# Exploring a nanobody interface with a nucleotidyltransferase domain protein

The target is a polymerase beta nucleotidyltransferase domain-containing protein from Bacillota.

Target sequence: MPVKKYTIEEIKAIVEPIARKYGVARVYLFGSYARGDVIENSDVDFRVDKGSLKGMFALCGLYTELEEALEMKVDVFTTGSLEDDFLQKIKNEEILLYAE

Starting nanobody (VHH) sequence: QVQLVESGGGLVQAGGSLRLSCAASGLTDSILAVAWFRRAPGKEREFVAAISFIFDLTYYADSVKGRFTISRDHAKNTVSLQMNSLRPEDTAVYYCAAALKGNGHYGPEPGNFPYWGQGTRVTVSA

Computed backbone of the complex, before any changes:
Amino acid sequence: MPVKKYTIEEIKAIVEPIARKYGVARVYLFGSYARGDVIENSDVDFRVDKGSLKGMFALCGLYTELEEALEMKVDVFTTGSLEDDFLQKIKNEEILLYAE
Amino acid sequence: QVQLVESGGGLVQAGGSLRLSCAASGLTDSILAVAWFRRAPGKEREFVAAISFIFDLTYYADSVKGRFTISRDHAKNTVSLQMNSLRPEDTAVYYCAAALKGNGHYGPEPGNFPYWGQGTRVTVSA
């Protein structure tokens, strides 16, 4: 996958219409893009609070559209899929990108 | 193009088990998910189970939860459906189907799956 470097504002602009389309409640950026220590081949890591988004198919659609729009590898995690200690760690660095 | 070939169907008594396989070939990197559908005589195709190729997340129809397990072998590009505690109402032709990345619409409806196998018959006798 090609690696592009985006500003936080560019990521927000790309994420907003996709998140709205899939009915998510919130999207957070975490990992290297949130910390500002992006290297070549860094993934863009998202944590998502589901609103009306339901099921495997909608999550796959969200993932696919984010990956296509960013032209980069992405990781998408629902909040409920994360263990508590990992969630606490990413909450120290995360940036809110979208809220409904 | 994606080609899908089912195998593993057969005759089994109620309470028994069967394992179906779906071998995928061709442009398999474009696959988003593989699903199993089934069609009983005189009925429309119905969704059974699906597995994402991105997350290995699974989704099941309520009628099969707890009895059927869908799984994937990344190395062989195969998807399996383990069917336990089979009932006569599970009798059907079972099809695997593939949904592709970039479709824009996703869900358990047959119209969201552009590629289909030929089907494998499962008969569950009382």
């Amino acid at each position: 996958m090609p690696v592009k470097k985006y500003t936080i504002e560019e990521i927000k602009a790309i994420v907003e219409p996709i998140a709205r389309k899939y009915g998510v409640a919130r999207v957070y950026l975490f990992g290297s893009y949130a910390r500002g220590d992006v290297i070549e081949n860094s993934d863009v890591d998202f944590r998502v609070d589901k609103g009306s988004l339901k099921g495997m198919f909608a999550l796959c659609g969200l993932y696919t559209e984010l990956e296509e729009a960013l032209e980069m590898k992405v990781d998408v995690f629902t909040t409920g899929s994360l263990e508590d200690d990992f969630l606490q760690k990413i909450k120290n660095e995360e940036i809110l990108l979208y809220a409904e | 193009q994606v080609q899908l070939v089912e195998s593993g169907g057969g005759l089994v008594q109620a309470g028994g088990s069967l394992r179906l396989s779906c071998a995928a070939s061709g442009l398999t990197d474009s696959i988003l998910a593989v699903a199993w559908f089934r069609r009983a005589p005189g009925k429309e195709r119905e969704f059974v189970a699906a597995i994402s190729f991105i997350f290995d997340l699974t989704y099941y129809a309520d009628s099969v939860k707890g009895r059927f397990t869908i799984s994937r072998d990344h190395a062989k590009n195969t998807v399996s459906l383990q069917m336990n505690s089979l009932r006569p109402e599970d009798t059907a032709v079972y099809y695997c189907a593939a949904a592709l990345k970039g479709n824009g619409h996703y869900g358990p409806e047959p119209g969201n799956f552009p590629y289909w196998g030929q089907g494998t018959r499962v008969t569950v006798s009382a």

All structures and changes in binding described here are computed predictions, not measurements.

## 1. P108F

The starting nanobody is the first parent sequence, and a parent is kept until a variant surpasses it. Its CDR3 residue P108, which rests against target F57, is replaced by phenylalanine. Predicted binding is weaker. The variant has no reliable binding pose, perhaps because a large ring cannot fit where compact proline sits.

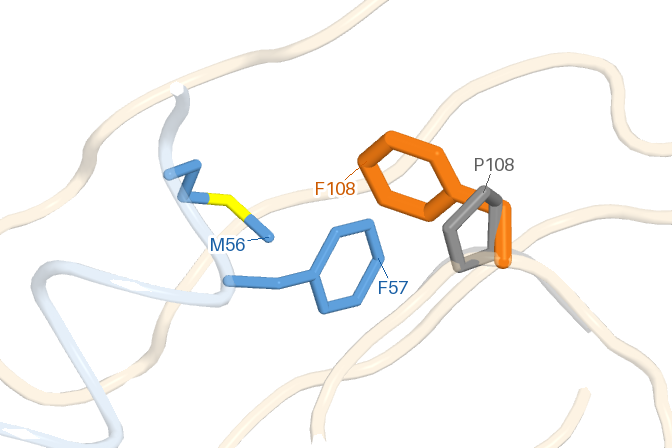
P108F is overlaid on the parent pose, with the old side chain gray, the new one orange, and target M56 and F57 blue. These views use one predicted model apiece and draw its polar contacts as dashes; the text goes by what most predictions agree on, which may be fewer bonds.

## 2. P108Y

The same proline beside target F57 now becomes tyrosine. The replacement is computed to be unfavorable. Placement is again uncertain, suggesting that a hydroxyl does not make an aromatic ring acceptable here.

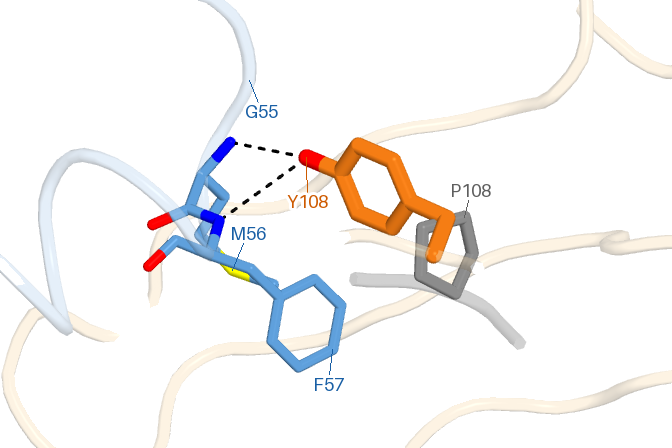
P108Y is shown with target G55, M56 and F57.

## 3. L57F

Binder L57, in CDR2, lies against target M56 and is replaced by phenylalanine. The modelled interface deteriorates. No dependable pose emerges, so a poor fit of the rigid ring is only a possibility.

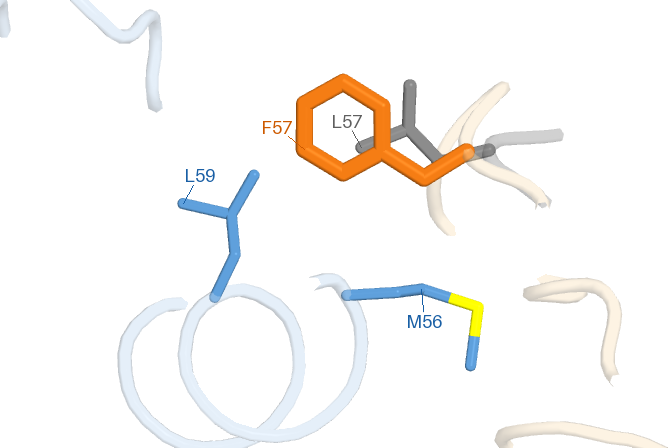
Binder L57F is overlaid on the parent pose near target M56 and L59.

## 4. L32W and P108Y

This variant enlarges CDR1 residue L32, which touches target C60, and P108, which touches target F57. The result is a predicted loss. Neither ring can be placed with confidence, and since P108Y is unfavorable alone, the effect of L32W remains unclear.

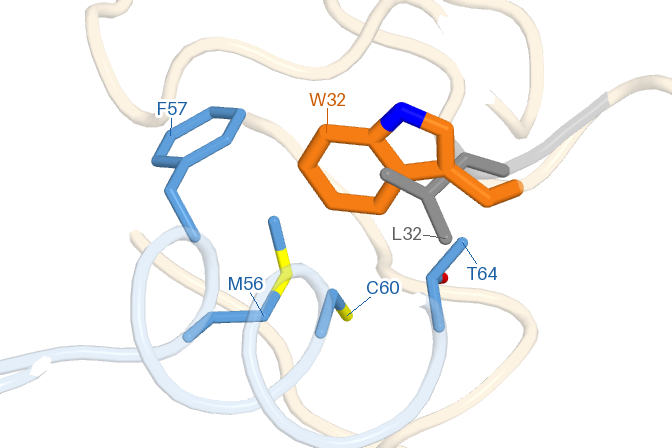
L32W is overlaid on the parent pose with target M56, F57, C60 and T64.

## 5. Y59E

Binder Y59, a CDR2 residue leaning on target F57, becomes glutamate. The modelled interface improves, and Y59E enters the parent sequence. E59 keeps the contact with target F57 and adds a hydrogen bond to the backbone of target M56. The likely advantage is that its methylene groups can lie against the ring while its carboxylate accepts a bond from a backbone NH.

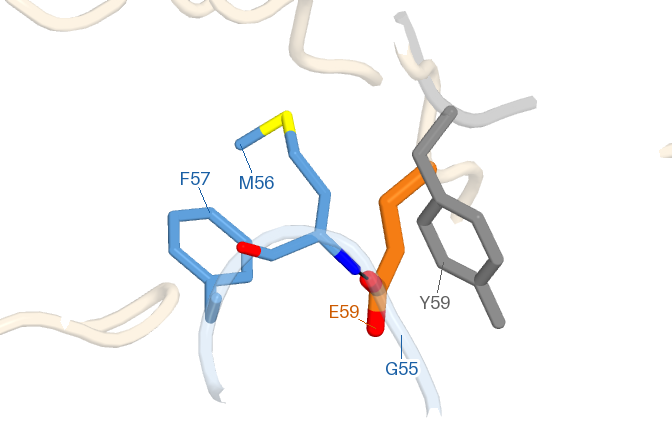
Y59E is shown with target G55, M56 and F57.

## 6. A50S and G107F

CDR2 residue A50, nestled against target M56 and F57, becomes serine, while CDR3 residue G107, which only grazes target F57, becomes phenylalanine. Predicted binding is much weaker. The pose is unresolved. A hydroxyl may be costly in these nonpolar surroundings, or the loop may need glycine's small size and flexibility.

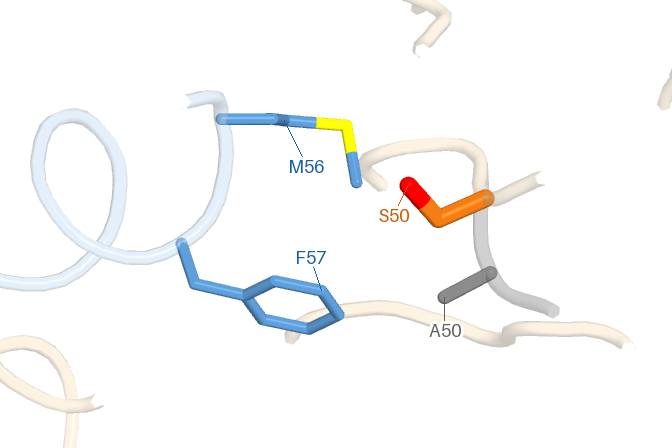
A50S is shown beside target M56 and F57.

## 7. G102S

G102 in CDR3 brushes target T64 and E68 and is replaced by serine. Predicted binding is essentially unchanged, so the parent sequence stays. S102 finds no lasting partner, and a new contact between binder Y106 and target C60 brings no evident benefit.

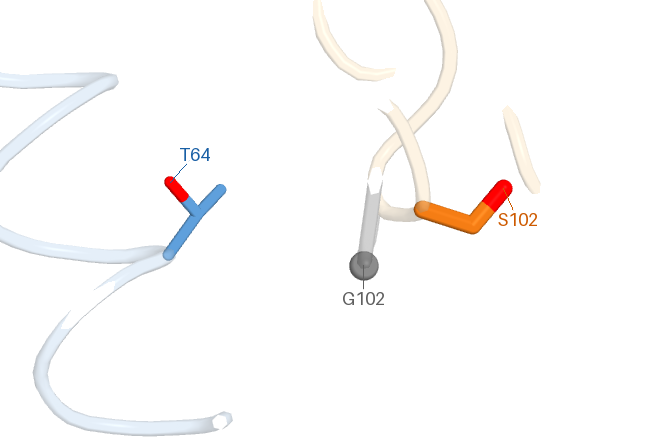
G102S is shown near target T64.

## 8. I51W and K101I

CDR2 residue I51, in marginal contact with target M56, becomes tryptophan, and CDR3 residue K101, which has no stable target contact, becomes isoleucine. The pair is computed to be roughly neutral and is not kept. W51 only skims target M56, as I101 does target E67, so probably neither buries much hydrophobic surface against the target.

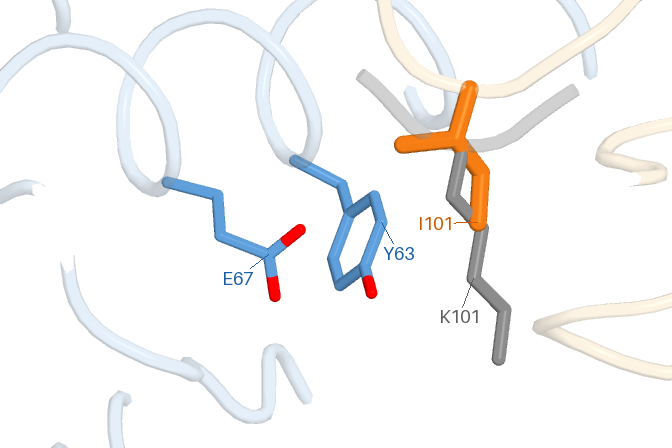
K101I is shown with target Y63 and E67.

## 9. E59Y and A99V

Binder E59, which bonds to the target M56 backbone and touches target F57, reverts to tyrosine. CDR3 residue A99, with no regular target contact, becomes valine. The modelled interface deteriorates. Binder Y59 and Y106 both meet target F57, and V99 has no steady partner. The missing hydrogen bond is the likely cause, given variant 5.

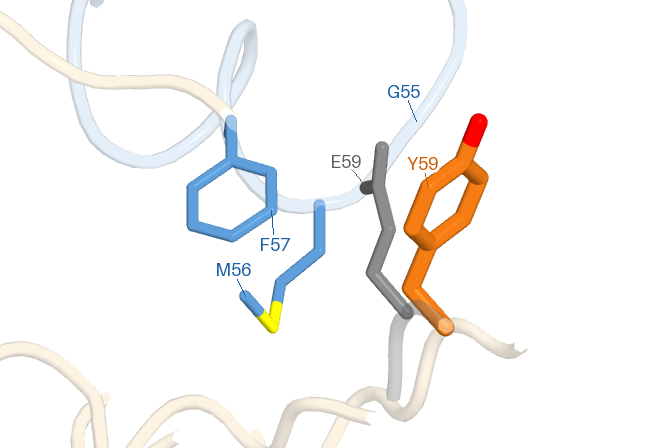
E59Y is shown with target G55, M56 and F57.

## 10. S52F and E59V

CDR2 residue S52, which sits against target M56, becomes phenylalanine, and E59, the partner of target M56 and F57, becomes valine. A large predicted loss follows. There is no trustworthy pose to inspect. Valine's side chain cannot hydrogen-bond, and F52 may crowd target M56, but the two effects cannot be separated.

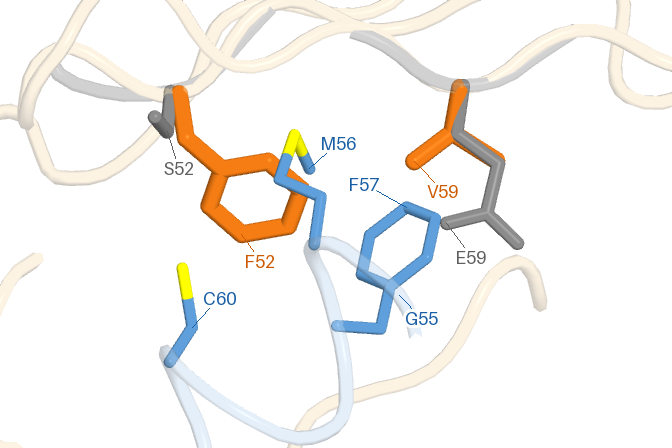
S52F and E59V are overlaid on the parent pose with target G55, M56, F57 and C60.

## 11. G104H

Histidine replaces G104, a CDR3 residue with no persistent target contact. The modelled interface is about as good as before, and the parent sequence is retained. H104 lies against target E65 and hydrogen-bonds to target E68. These contacts may only repay the cost of displacing water and restricting the loop.

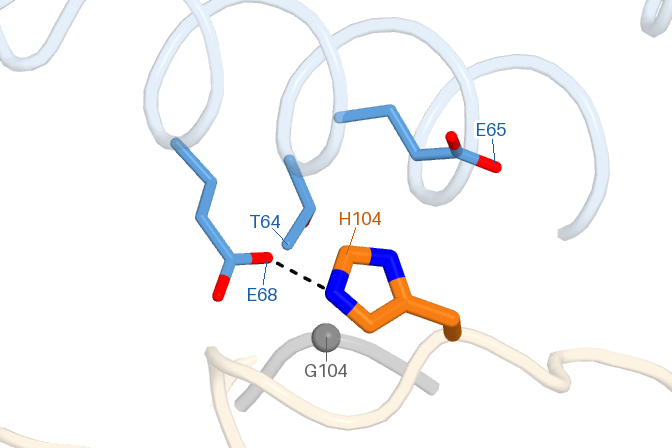
G104H is shown with target T64, E65 and E68.

## 12. E59F

Binder E59, with its bond to target M56 and contact with target F57, now becomes phenylalanine. This is computed to be strongly unfavorable. No convincing pose is found. Losing the hydrogen bond plausibly contributes, although that alone does not explain why phenylalanine appears to fare worse than tyrosine.

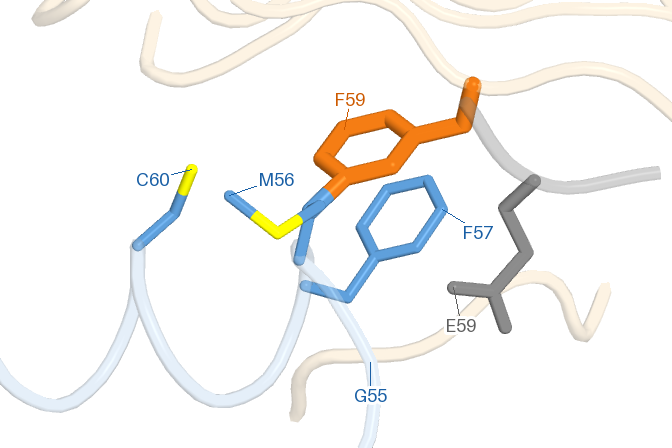
E59F is shown with target G55, M56, F57 and C60.

## 13. L57F

Binder L57, the neighbor of target M56, again becomes phenylalanine, this time with E59 present. Predicted binding weakens. The ring now has a defined position, touching target M56 and L59. The contacts do not explain the loss, but leucine is preferred in both backgrounds, possibly for its shape.

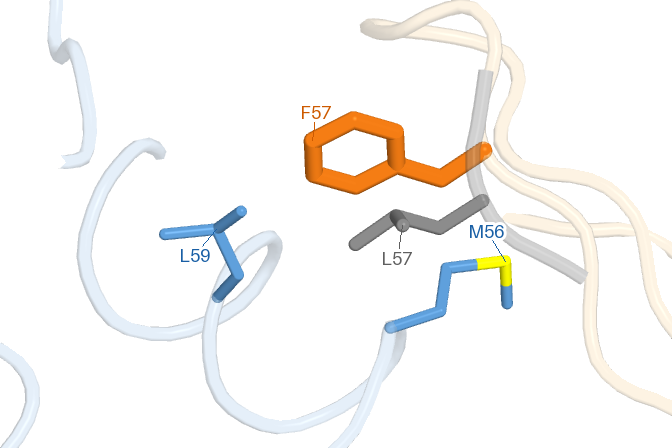
Binder L57F is shown with target M56 and L59.

## 14. A33D and Y106P

CDR1 residue A33, which just reaches target M56, becomes aspartate, and CDR3 residue Y106, lying on target G61 and T64, becomes proline. The outcome is a predicted gain, and both replacements join the parent sequence. D33 settles against target M56, and P106 against target C60 and G61. Proline may stiffen the loop and fit the helix where glycine leaves room, but neither replacement is tested alone, so neither can take the credit.

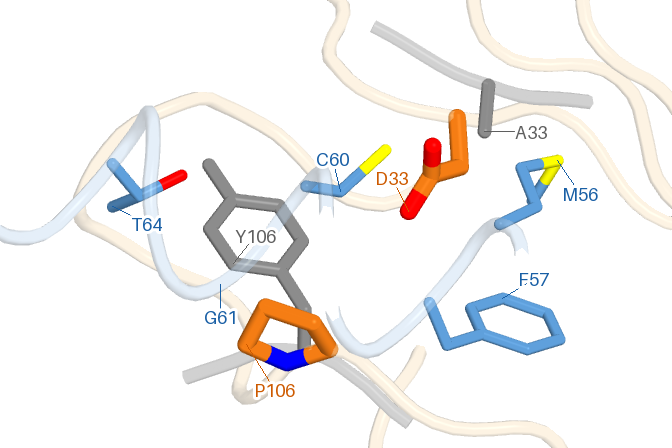
Y106P and A33D are shown with target M56, F57, C60, G61 and T64.

## 15. A99V

Binder A99, still without a steady target contact, becomes valine on its own. Predicted binding is stronger, and A99V is carried forward. V99 has no stable target contact either, but binder H105 gains a hydrogen bond to target Y22, P106 reaches target T64, and L32 leaves target C60. Valine probably acts indirectly by adjusting CDR3. In variant 9, any benefit may have been masked by E59Y, or may have required D33 or P106.

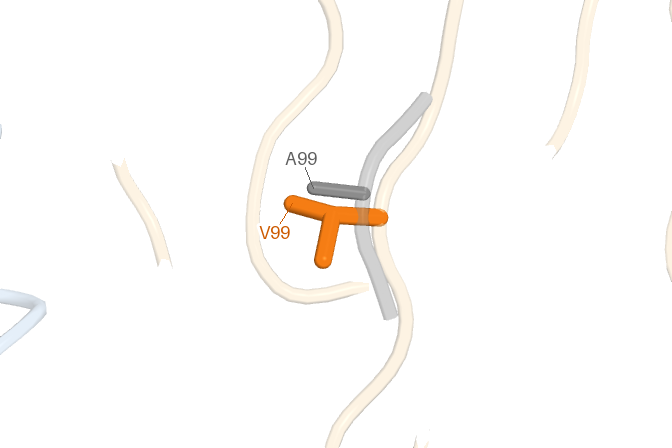
A99V is shown with no target residue near enough to be drawn.

## 16. A50V and K101Y

Binder A50, against target F57, becomes valine. K101, which in this parent sequence both touches and hydrogen-bonds to target Y63, becomes tyrosine. The modelled interface deteriorates sharply. Y101 touches target Y63 without the bond, V50 contacts target M56 and F57, and binder E59 trades its contact with target F57 for one with G55. Crowding by valine, the lost bond, or both could be responsible.

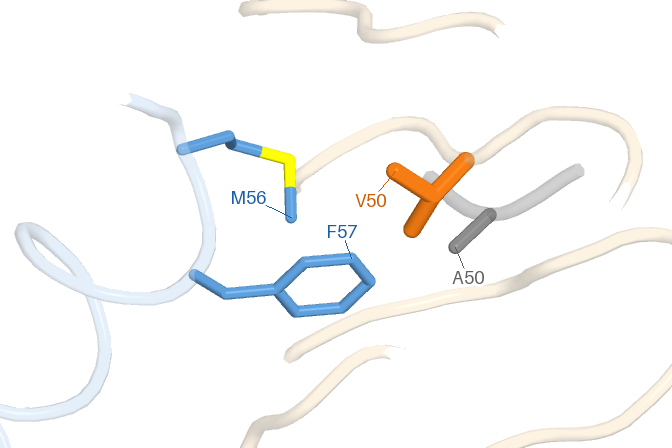
A50V is shown beside target M56 and F57.

## 17. I54T and F55M

In CDR2, I54 touches target Y63 and becomes threonine, while F55 spans target L59, C60, Y63 and V76 and becomes methionine. The pair is computed to be unfavorable. T54 still meets target Y63, but M55 loses that contact while keeping the others. Binder L57 gains target L59, and P106 loses target T64. Poorer hydrophobic coverage of target Y63 is a plausible cause.

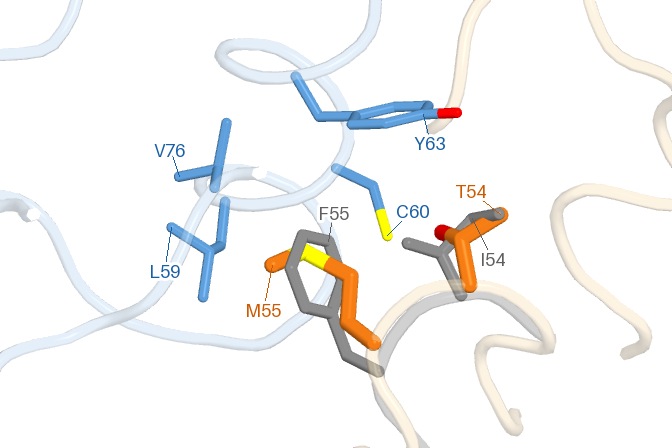
F55M and I54T are shown with target L59, C60, Y63 and V76.

## The final design and what this target wants

The best design is variant 15, which carries A33D, Y59E, A99V and Y106P. Its interface is confidently modelled, and its predicted binding is much stronger than that of the starting nanobody.

Final sequence: QVQLVESGGGLVQAGGSLRLSCAASGLTDSILDVAWFRRAPGKEREFVAAISFIFDLTEYADSVKGRFTISRDHAKNTVSLQMNSLRPEDTAVYYCAAVLKGNGHPGPEPGNFPYWGQGTRVTVSA

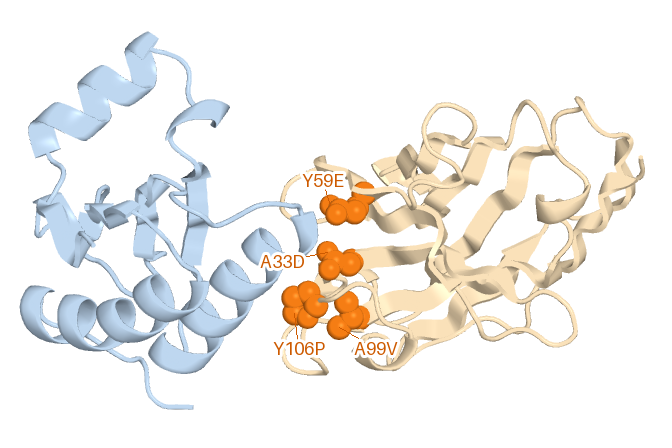
The whole final complex is shown with the target pale blue, the binder pale orange, and side chains that differ from the start as orange spheres.

The predictions favor a close fit around the target's helical M56 and F57. Binder D33, S52 and L57 surround the methionine, while framework F47, A50 and P108 meet the phenylalanine. The clearest preference is for glutamate at binder position 59, which touches both and bonds to the target backbone.

Further along the helix, the favored design uses hydrophobic L32, I54 and F55 around target Y63, with aromatic F55 also covering target L59, C60 and V76. Compact P106, introduced together with D33, lies over target C60, G61 and T64. K101 and H105 supply hydrogen bonds to target Y63 and Y22, respectively, and V99 appears to help indirectly.

The predictions argue against the aromatic replacements tried at binder positions 57, 59 and 108. They also suggest keeping A50 and S52, although that evidence comes only from paired replacements. Reaching toward the target's acidic E65, E67 and E68 brings no predicted gain in these variants, so an added contact is not enough reason to keep a replacement.